The target is Probable Fe(2+)-trafficking protein.

Target sequence: MSRTVNCIKLGREAEGLDFPPLPGELGKRVYESVSKEAWQGWLRYQTMLINENRLSLADARARQYLASQLDAYFFGQGADAPAGYTPPQN

Starting nanobody, numbered sequentially along the chain: EVQLVESGGGLVQPGGSLRLSCAASGFTFSKNEMSWVRQAPGKGLEWVATIYLDPDDKDYVDSVKGRFTISRDNAKKSLYLQMNSLRAEDTAVYYCAKMPGTDDTSTSRGQGTLVTVSS

Predicted complex (target, then binder):
């Protein structure tokens, strides 16, 4: 039996993940607020990051980098930039 | 169909040990990261440990580091969790979880096995 979440990335209710995919608060937030569909989008983006940067999942620094990118993907750079910050324009 | 069947749970005294096993089928086991997650009574799910494609590469939640060891046997399509120095706070249903892999981006977990640590 599937569970549903209000997916912050899709902006609607959708099927949620079966379990937290990461430890700690980040994993809880993803489990509670990110759908399977949105998670698939992240996994494709993660694969691109791994390939372009030649990252190894055996390397803890690479996994930490990927966790920070995950956080930004869903919670930091989603619909809005952080308050009081405007990216440089060139 | 992905199937994950956990076993090895039971009642154990504090300081004791248990070894959990998970039999996997329906996917290419060696191409997927595998995890143990747990749910204590009245609590949400907590991630415990992950083993990556390289079986020597592992991560643990801080509360179990040094006491629990995750391992895998790709030939037997099996995941294991050796739990030593068990404490009351380790009481939970433990789930074997398939993480996304190279070609299989889905996630799944089994029905769980109950571990009770009580004096």
């Amino acid at each position: 039996m599937s569970r549903t979440v209000n997916c912050i990335k899709l902006g609607r209710e959708a099927e949620g993940l079966d379990f937290p995919p990461l430890p700690g608060e980040l994993g809880k937030r993803v489990y509670e607020s990110v759908s399977k569909e949105a998670w698939q989008g992240w996994l494709r983006y993660q694969t691109m990051l791994i390939n372009e940067n030649r990252l190894s999942l055996a390397d803890a620094r690479a996994r930490q980098y990927l966790a920070s990118q995950l956080d930004a993907y869903f919670f930091g750079q989603g619909a809005d930039a952080p308050a009081g910050y405007t990216p440089p324009q060139n | 169909e992905v199937q994950l069947v956990e076993s090895g749970g039971g009642l154990v005294q504090p300081g004791g040990s248990l070894r959990l096993s998970c039999a996997a089928s329906g996917f290419t086991f060696s191409k997927n990261e595998m995890s143990w997650v747990r749910q204590a009574p009245g609590k949400g799910l907590e991630w415990v440990a992950t083993i990556y494609l390289d079986p020597d590469d592992k991560d643990y939640v801080d509360s179990v580091k040094g006491r629990f060891t995750i391992s895998r046997d790709n030939a037997k399509k099996s995941l294991y969790l050796q739990m030593n120095s068990l404490r009351a706070e380790d009481t939970a249903v433990y789930y074997c979880a398939k993480m996304p892999g190279t070609d299989d981006t889905s996630t799944s977990r089994g029905q769980g096995t109950l571990v009770t640590v009580s004096s």

All structures and outcomes here are computed predictions, and none has been tested experimentally.

D57I/T107S is likely detrimental to binding relative to the parent sequence, meaning the best design so far. In the parent, binder D57 in CDR2 forms a salt bridge with target R63, and T107 in CDR3 rests against target F19. The variant gives up a charge and a methyl group, and cannot be placed reliably on the target. Either loss could be responsible, and neither mutation is kept.

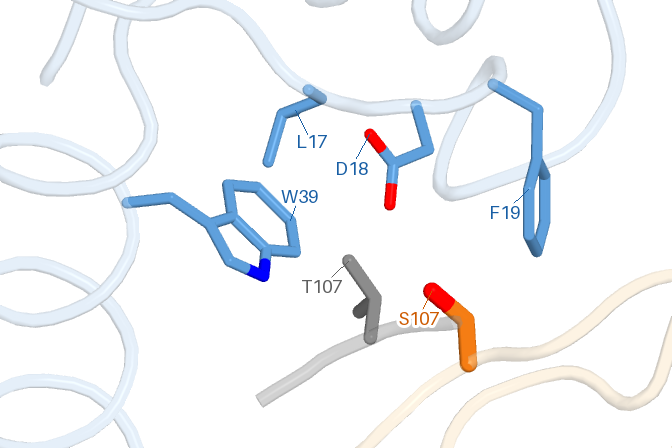
T107S with target L17, D18, F19 and W39, showing the old side chain in gray, the new one in orange and target residues in blue. Throughout, dashed lines are the polar contacts of just the one model drawn; the text follows the consensus of the predictions, so the two can differ.

Think of S108D as a neutral mutation for predicted binding. Serine at this CDR3 position only grazes target F19, and aspartate does the same. The added charge finds no evident partner, so the parent sequence stands.

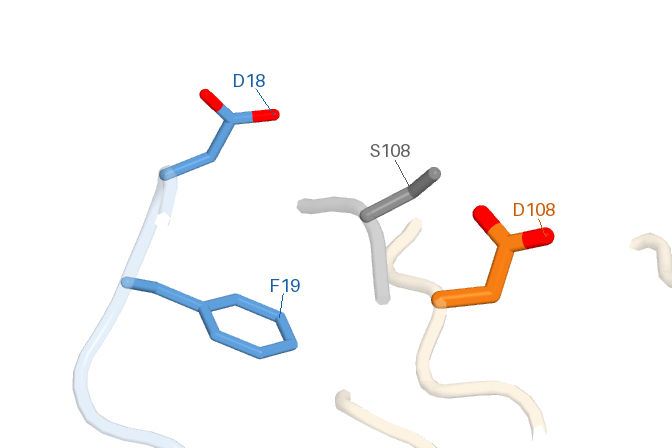
S108D with target D18 and F19.

Following S108N, the nanobody is expected to bind less tightly. Serine's faint contact with target F19 gives way to an uncertain binding pose. So little contact does not explain why asparagine fares worse than the similarly sized aspartate. The mutation is dropped.

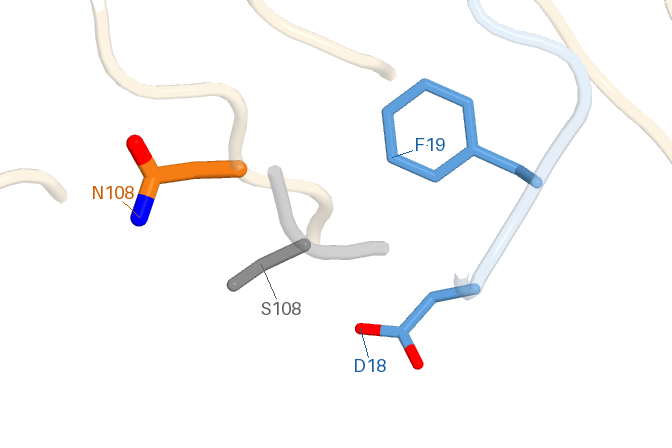
S108N with target D18 and F19.

Y52E/M99D is predicted to harm binding. Binder Y52 in CDR2 lies against target R63, while M99 in CDR3 meets target F19 and P21. With both replaced, no dependable pose emerges and the variant is discarded. Burying a carboxylate against nonpolar rings is generally costly, though the lost tyrosine may matter too.

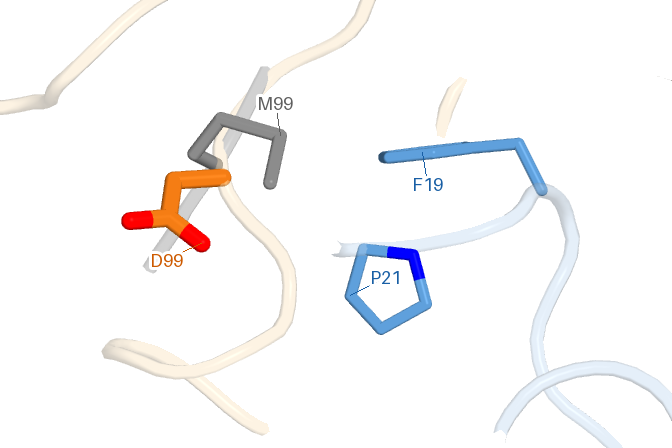
M99D with target F19 and P21, the variant overlaid on the parent's pose.

Read Y52R/S108R as a predicted downgrade. It replaces the tyrosine against target R63 and the serine skimming target F19, leaving the nanobody's placement unclear. Repulsion between binder R52 and target R63 is plausible, but the effects of the two mutations cannot be separated. The parent stays.

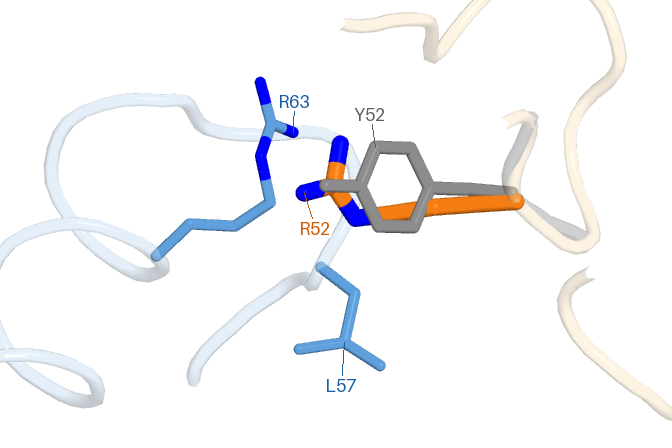
Y52R with target L57 and R63, the variant overlaid on the parent's pose.

After D57E/D59Y, the nanobody is expected to hold the target less tightly. Glutamate preserves the charge that pairs with target R63 but extends it by one carbon. Binder D59, also in CDR2, has no consistent target contact before becoming a bulky tyrosine. The variant lacks a trustworthy pose, perhaps through altered salt-bridge geometry or added bulk, and is set aside.

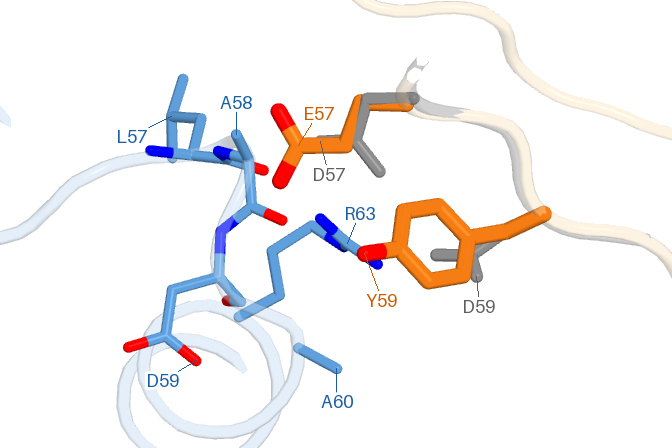
D57E/D59Y with target L57, A58, D59, A60 and R63, the variant overlaid on the parent's pose.

D57N is likely detrimental to binding. Asparagine has nearly the shape of aspartate but cannot form a salt bridge with target R63, and the modelled complex becomes uncertain. Because this mutation comes alone, it suggests that the negative charge itself matters. Binder D57 is retained.

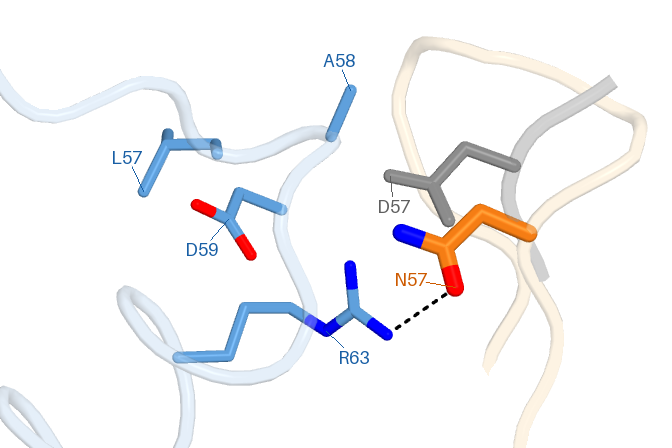
D57N with target L57, A58, D59 and R63.

Think of Y52E/S108Q as a downgrade to computed binding. The parent's contacts here are tyrosine packing against target R63 and a light touch on target F19, whereas the variant has no convincing pose and is not kept. Glutamate could in principle pair with arginine, but a broad aromatic face may suit this spot better. The glutamine could also contribute to the loss.

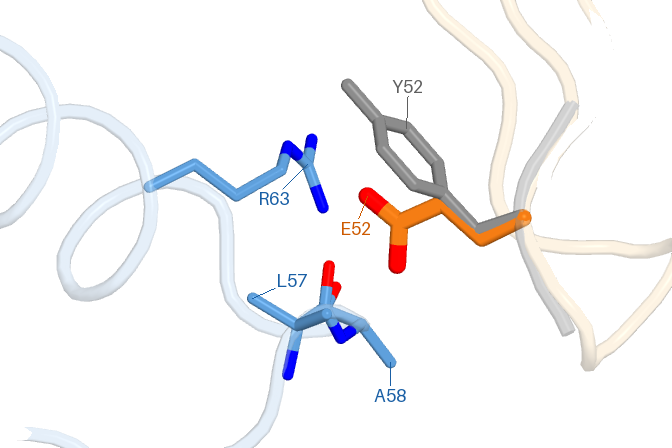
Y52E with target L57, A58 and R63, the variant overlaid on the parent's pose.

Following P100L, the nanobody is predicted to bind about as tightly as the parent sequence. The CDR3 proline sits against target L43, while leucine only brushes target Q46 and L57. Elsewhere, binder T50 gains contact with target P23. Loss and gain may cancel, and the proline stays.

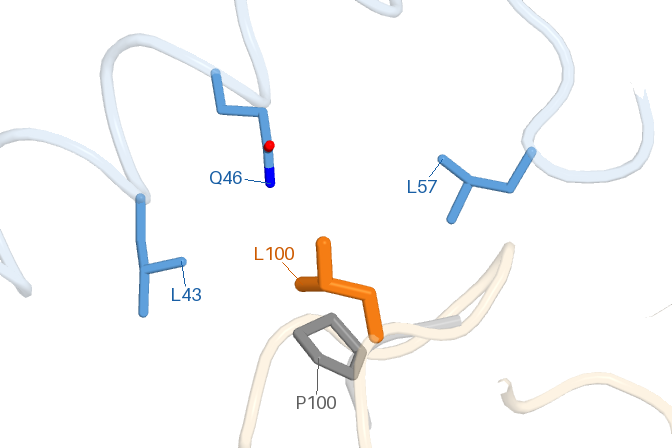
P100L with target L43, Q46 and L57, the parent overlaid on the variant's pose.

E33M is likely neutral for binding. This CDR1 position trades a marginal contact with target L57 for one with target R63. Binder T50 and M99 pick up packing against target P23 and L22 respectively, but added contacts bring no clear benefit here. The parent is unchanged.

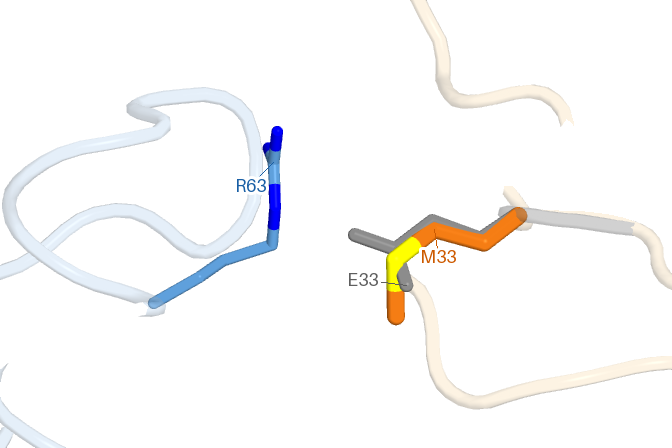
E33M with target R63, the parent overlaid on the variant's pose.

Consider T102E a predicted upgrade to binding. Threonine at this CDR3 position has no lasting target contact, but glutamate hydrogen-bonds to the backbone of target L57 and lies against that residue. Its greater reach probably helps, since a carboxylate can accept a hydrogen bond from an exposed loop amide while the carbons behind it pack. Binder T50 also gains contact with target P23, and framework L45 loses its contact with target P20. This variant becomes the parent sequence.

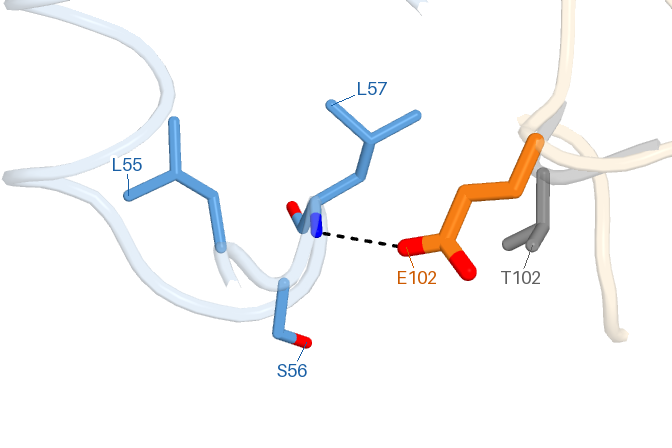
T102E with target L55, S56 and L57, the previous parent overlaid on the new pose.

With T105P, the nanobody is expected to bind less tightly than this new parent. Both threonine and proline rest against target L43, so the contacts do not explain the decline. Proline restricts the backbone and removes an amide hydrogen, which may disfavor the shape CDR3 needs. Threonine is kept.

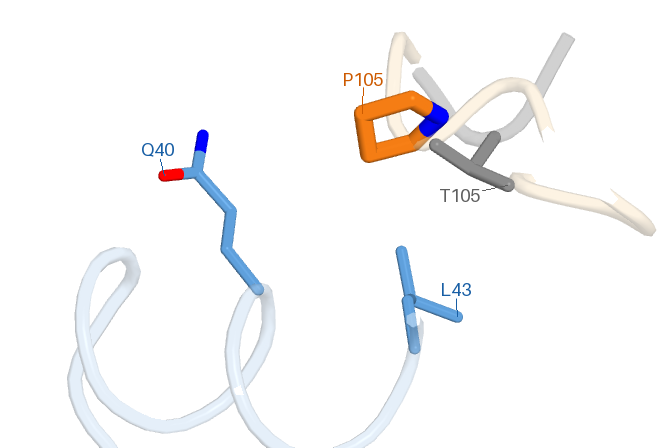
T105P with target Q40 and L43.

T107F is predicted to be strongly detrimental to binding. Threonine fits against target F19, and although two aromatic rings can pack well together, the phenylalanine variant has no reliable pose. Its wide, rigid ring may not fit the space available. The mutation is rejected.

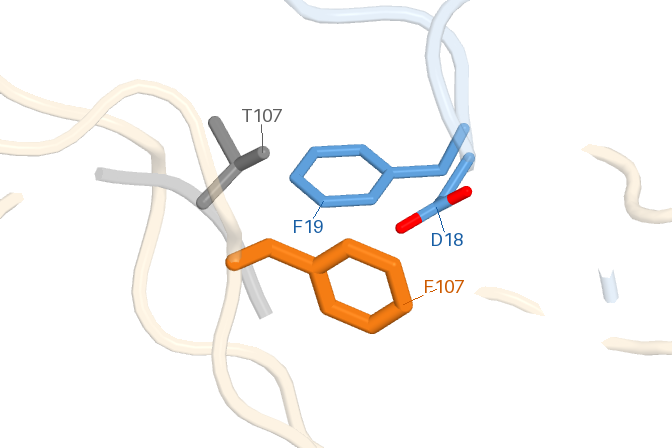
T107F with target D18 and F19.

Think of T107V as a downgrade to modelled binding. Valine preserves the contact with target F19, and binder V37 and Y95 now meet that ring too, so the contacts alone do not account for the result. Valine swaps threonine's hydroxyl for a methyl group, perhaps losing a useful polar group without gaining any reach. The parent stands.

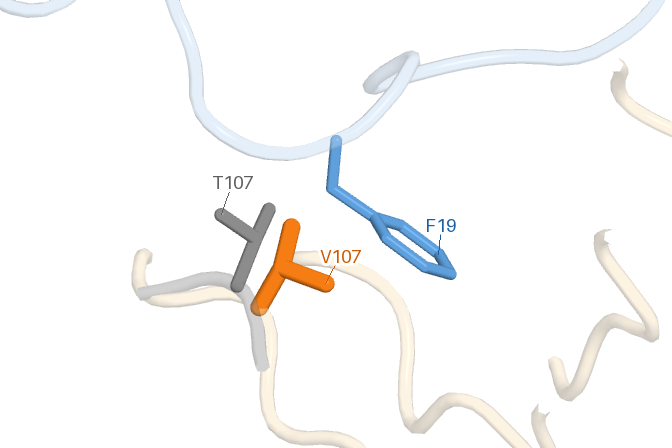
T107V with target F19.

Following D57G, the nanobody is predicted to bind more weakly. The salt bridge to target R63 disappears, glycine only skims target L57, A58 and R63, and the pose shifts. Binder V37, L45 and W47 gain contacts with target F19, P20 and L22 respectively, while binder W47, T50 and L53 lose those with target G24, P23 and A58. The salt bridge therefore seems to help set the nanobody's orientation, and aspartate stays.

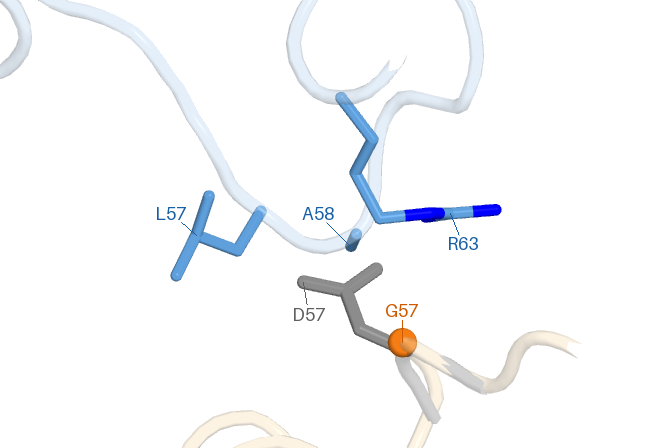
D57G with target L57, A58 and R63, the parent overlaid on the variant's pose.

E33M, now in the parent carrying T102E, is likely neutral for binding. Glutamate lightly touches target L57 and R63, and methionine just reaches R63. Neither side chain appears to contribute much, and the mutation is not adopted.

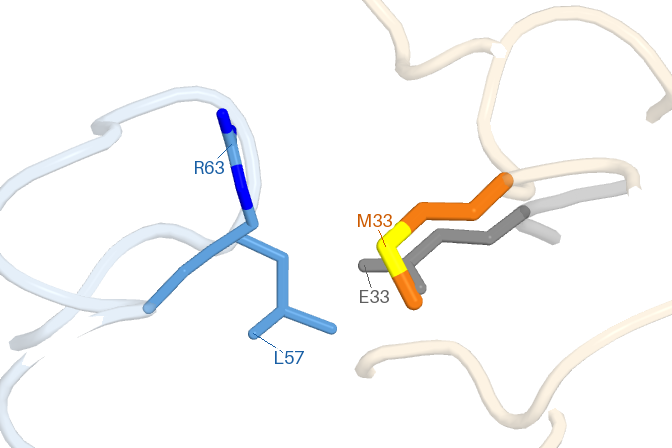
E33M with target L57 and R63.

Read S108K as a predicted upgrade. Lysine, like serine, makes only glancing contact with target F19, and no new interaction explains the gain. A longer-range attraction to target D18 is conceivable, but the neutral result for S108D argues against a simple charge rule. S108K joins T102E in the parent sequence.

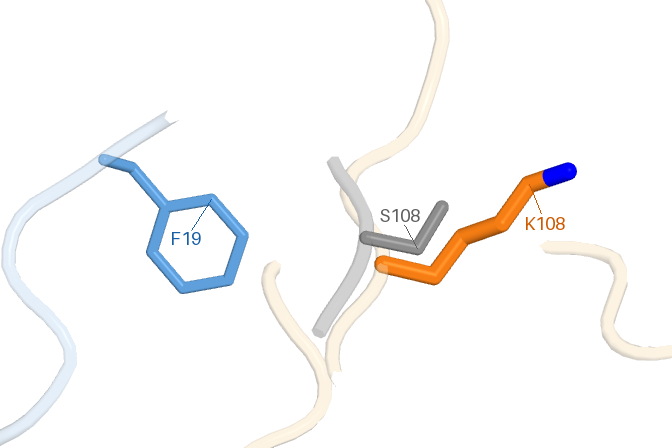
S108K with target F19.

Following E33A/T107M, the nanobody is expected to bind much more tightly. Where threonine meets only target F19, methionine packs against target F19, P21 and W39. Its long, unbranched, flexible side chain may settle among these rings in a way that valine and phenylalanine cannot. Alanine at binder position 33 gives up faint contacts with target L57 and R63, and binder L53 loses its contact with target L57. The new packing makes methionine a plausible source of the gain, but neither mutation is tested alone, so the credit belongs to the pair. Both are carried forward.

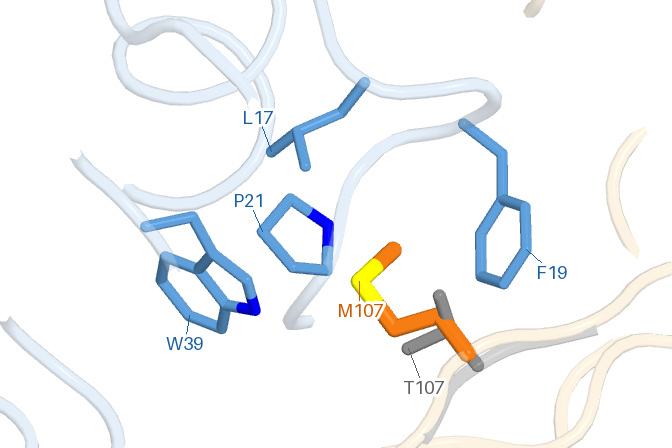
T107M with target L17, F19, P21 and W39.

The best design overall is E33A/T102E/T107M/S108K. Its predicted binding is far better than that of the starting nanobody, and its interface is modelled with confidence.

Final sequence: EVQLVESGGGLVQPGGSLRLSCAASGFTFSKNAMSWVRQAPGKGLEWVATIYLDPDDKDYVDSVKGRFTISRDNAKKSLYLQMNSLRAEDTAVYYCAKMPGEDDTSMKRGQGTLVTVSS

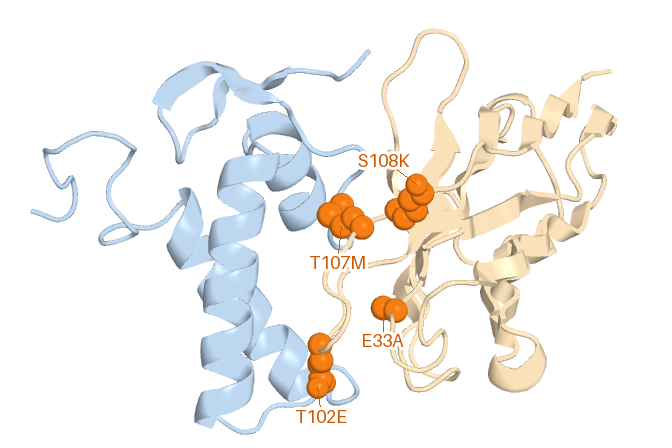
The whole final complex, with the target in pale blue, the binder in pale orange and the side chains of E33A/T102E/T107M/S108K as orange spheres.

Against this target, the predictions favor a binder that covers the loop from F19 to G24 with largely nonpolar packing. Binder L45, A97, M107 and R109 surround target F19, with L45 also meeting target Y31. Binder M99 covers target P21 and L22, while W47 and T50 meet target P23, so the framework shares the work with the CDRs. At binder position 107, the favored side chain is a flexible methionine that also reaches target P21 and W39, at least alongside A33.

Around target L57 and R63, the predictions favor two well-placed carboxylates on the binder: a glutamate at 102 to reach the L57 backbone, and an aspartate at 57 to pair with R63. Binder Y52, L53 and T105 add packing against target R63, A58 and L43 respectively. Lysine is preferred at binder position 108, for reasons the contacts leave open.

The predictions disfavor removing the charge at binder position 57, placing phenylalanine or valine at 107, proline at 105 or asparagine at 108. Charged replacements for Y52 or M99 also look risky, as does glutamate at 57, although that evidence comes only from paired mutations.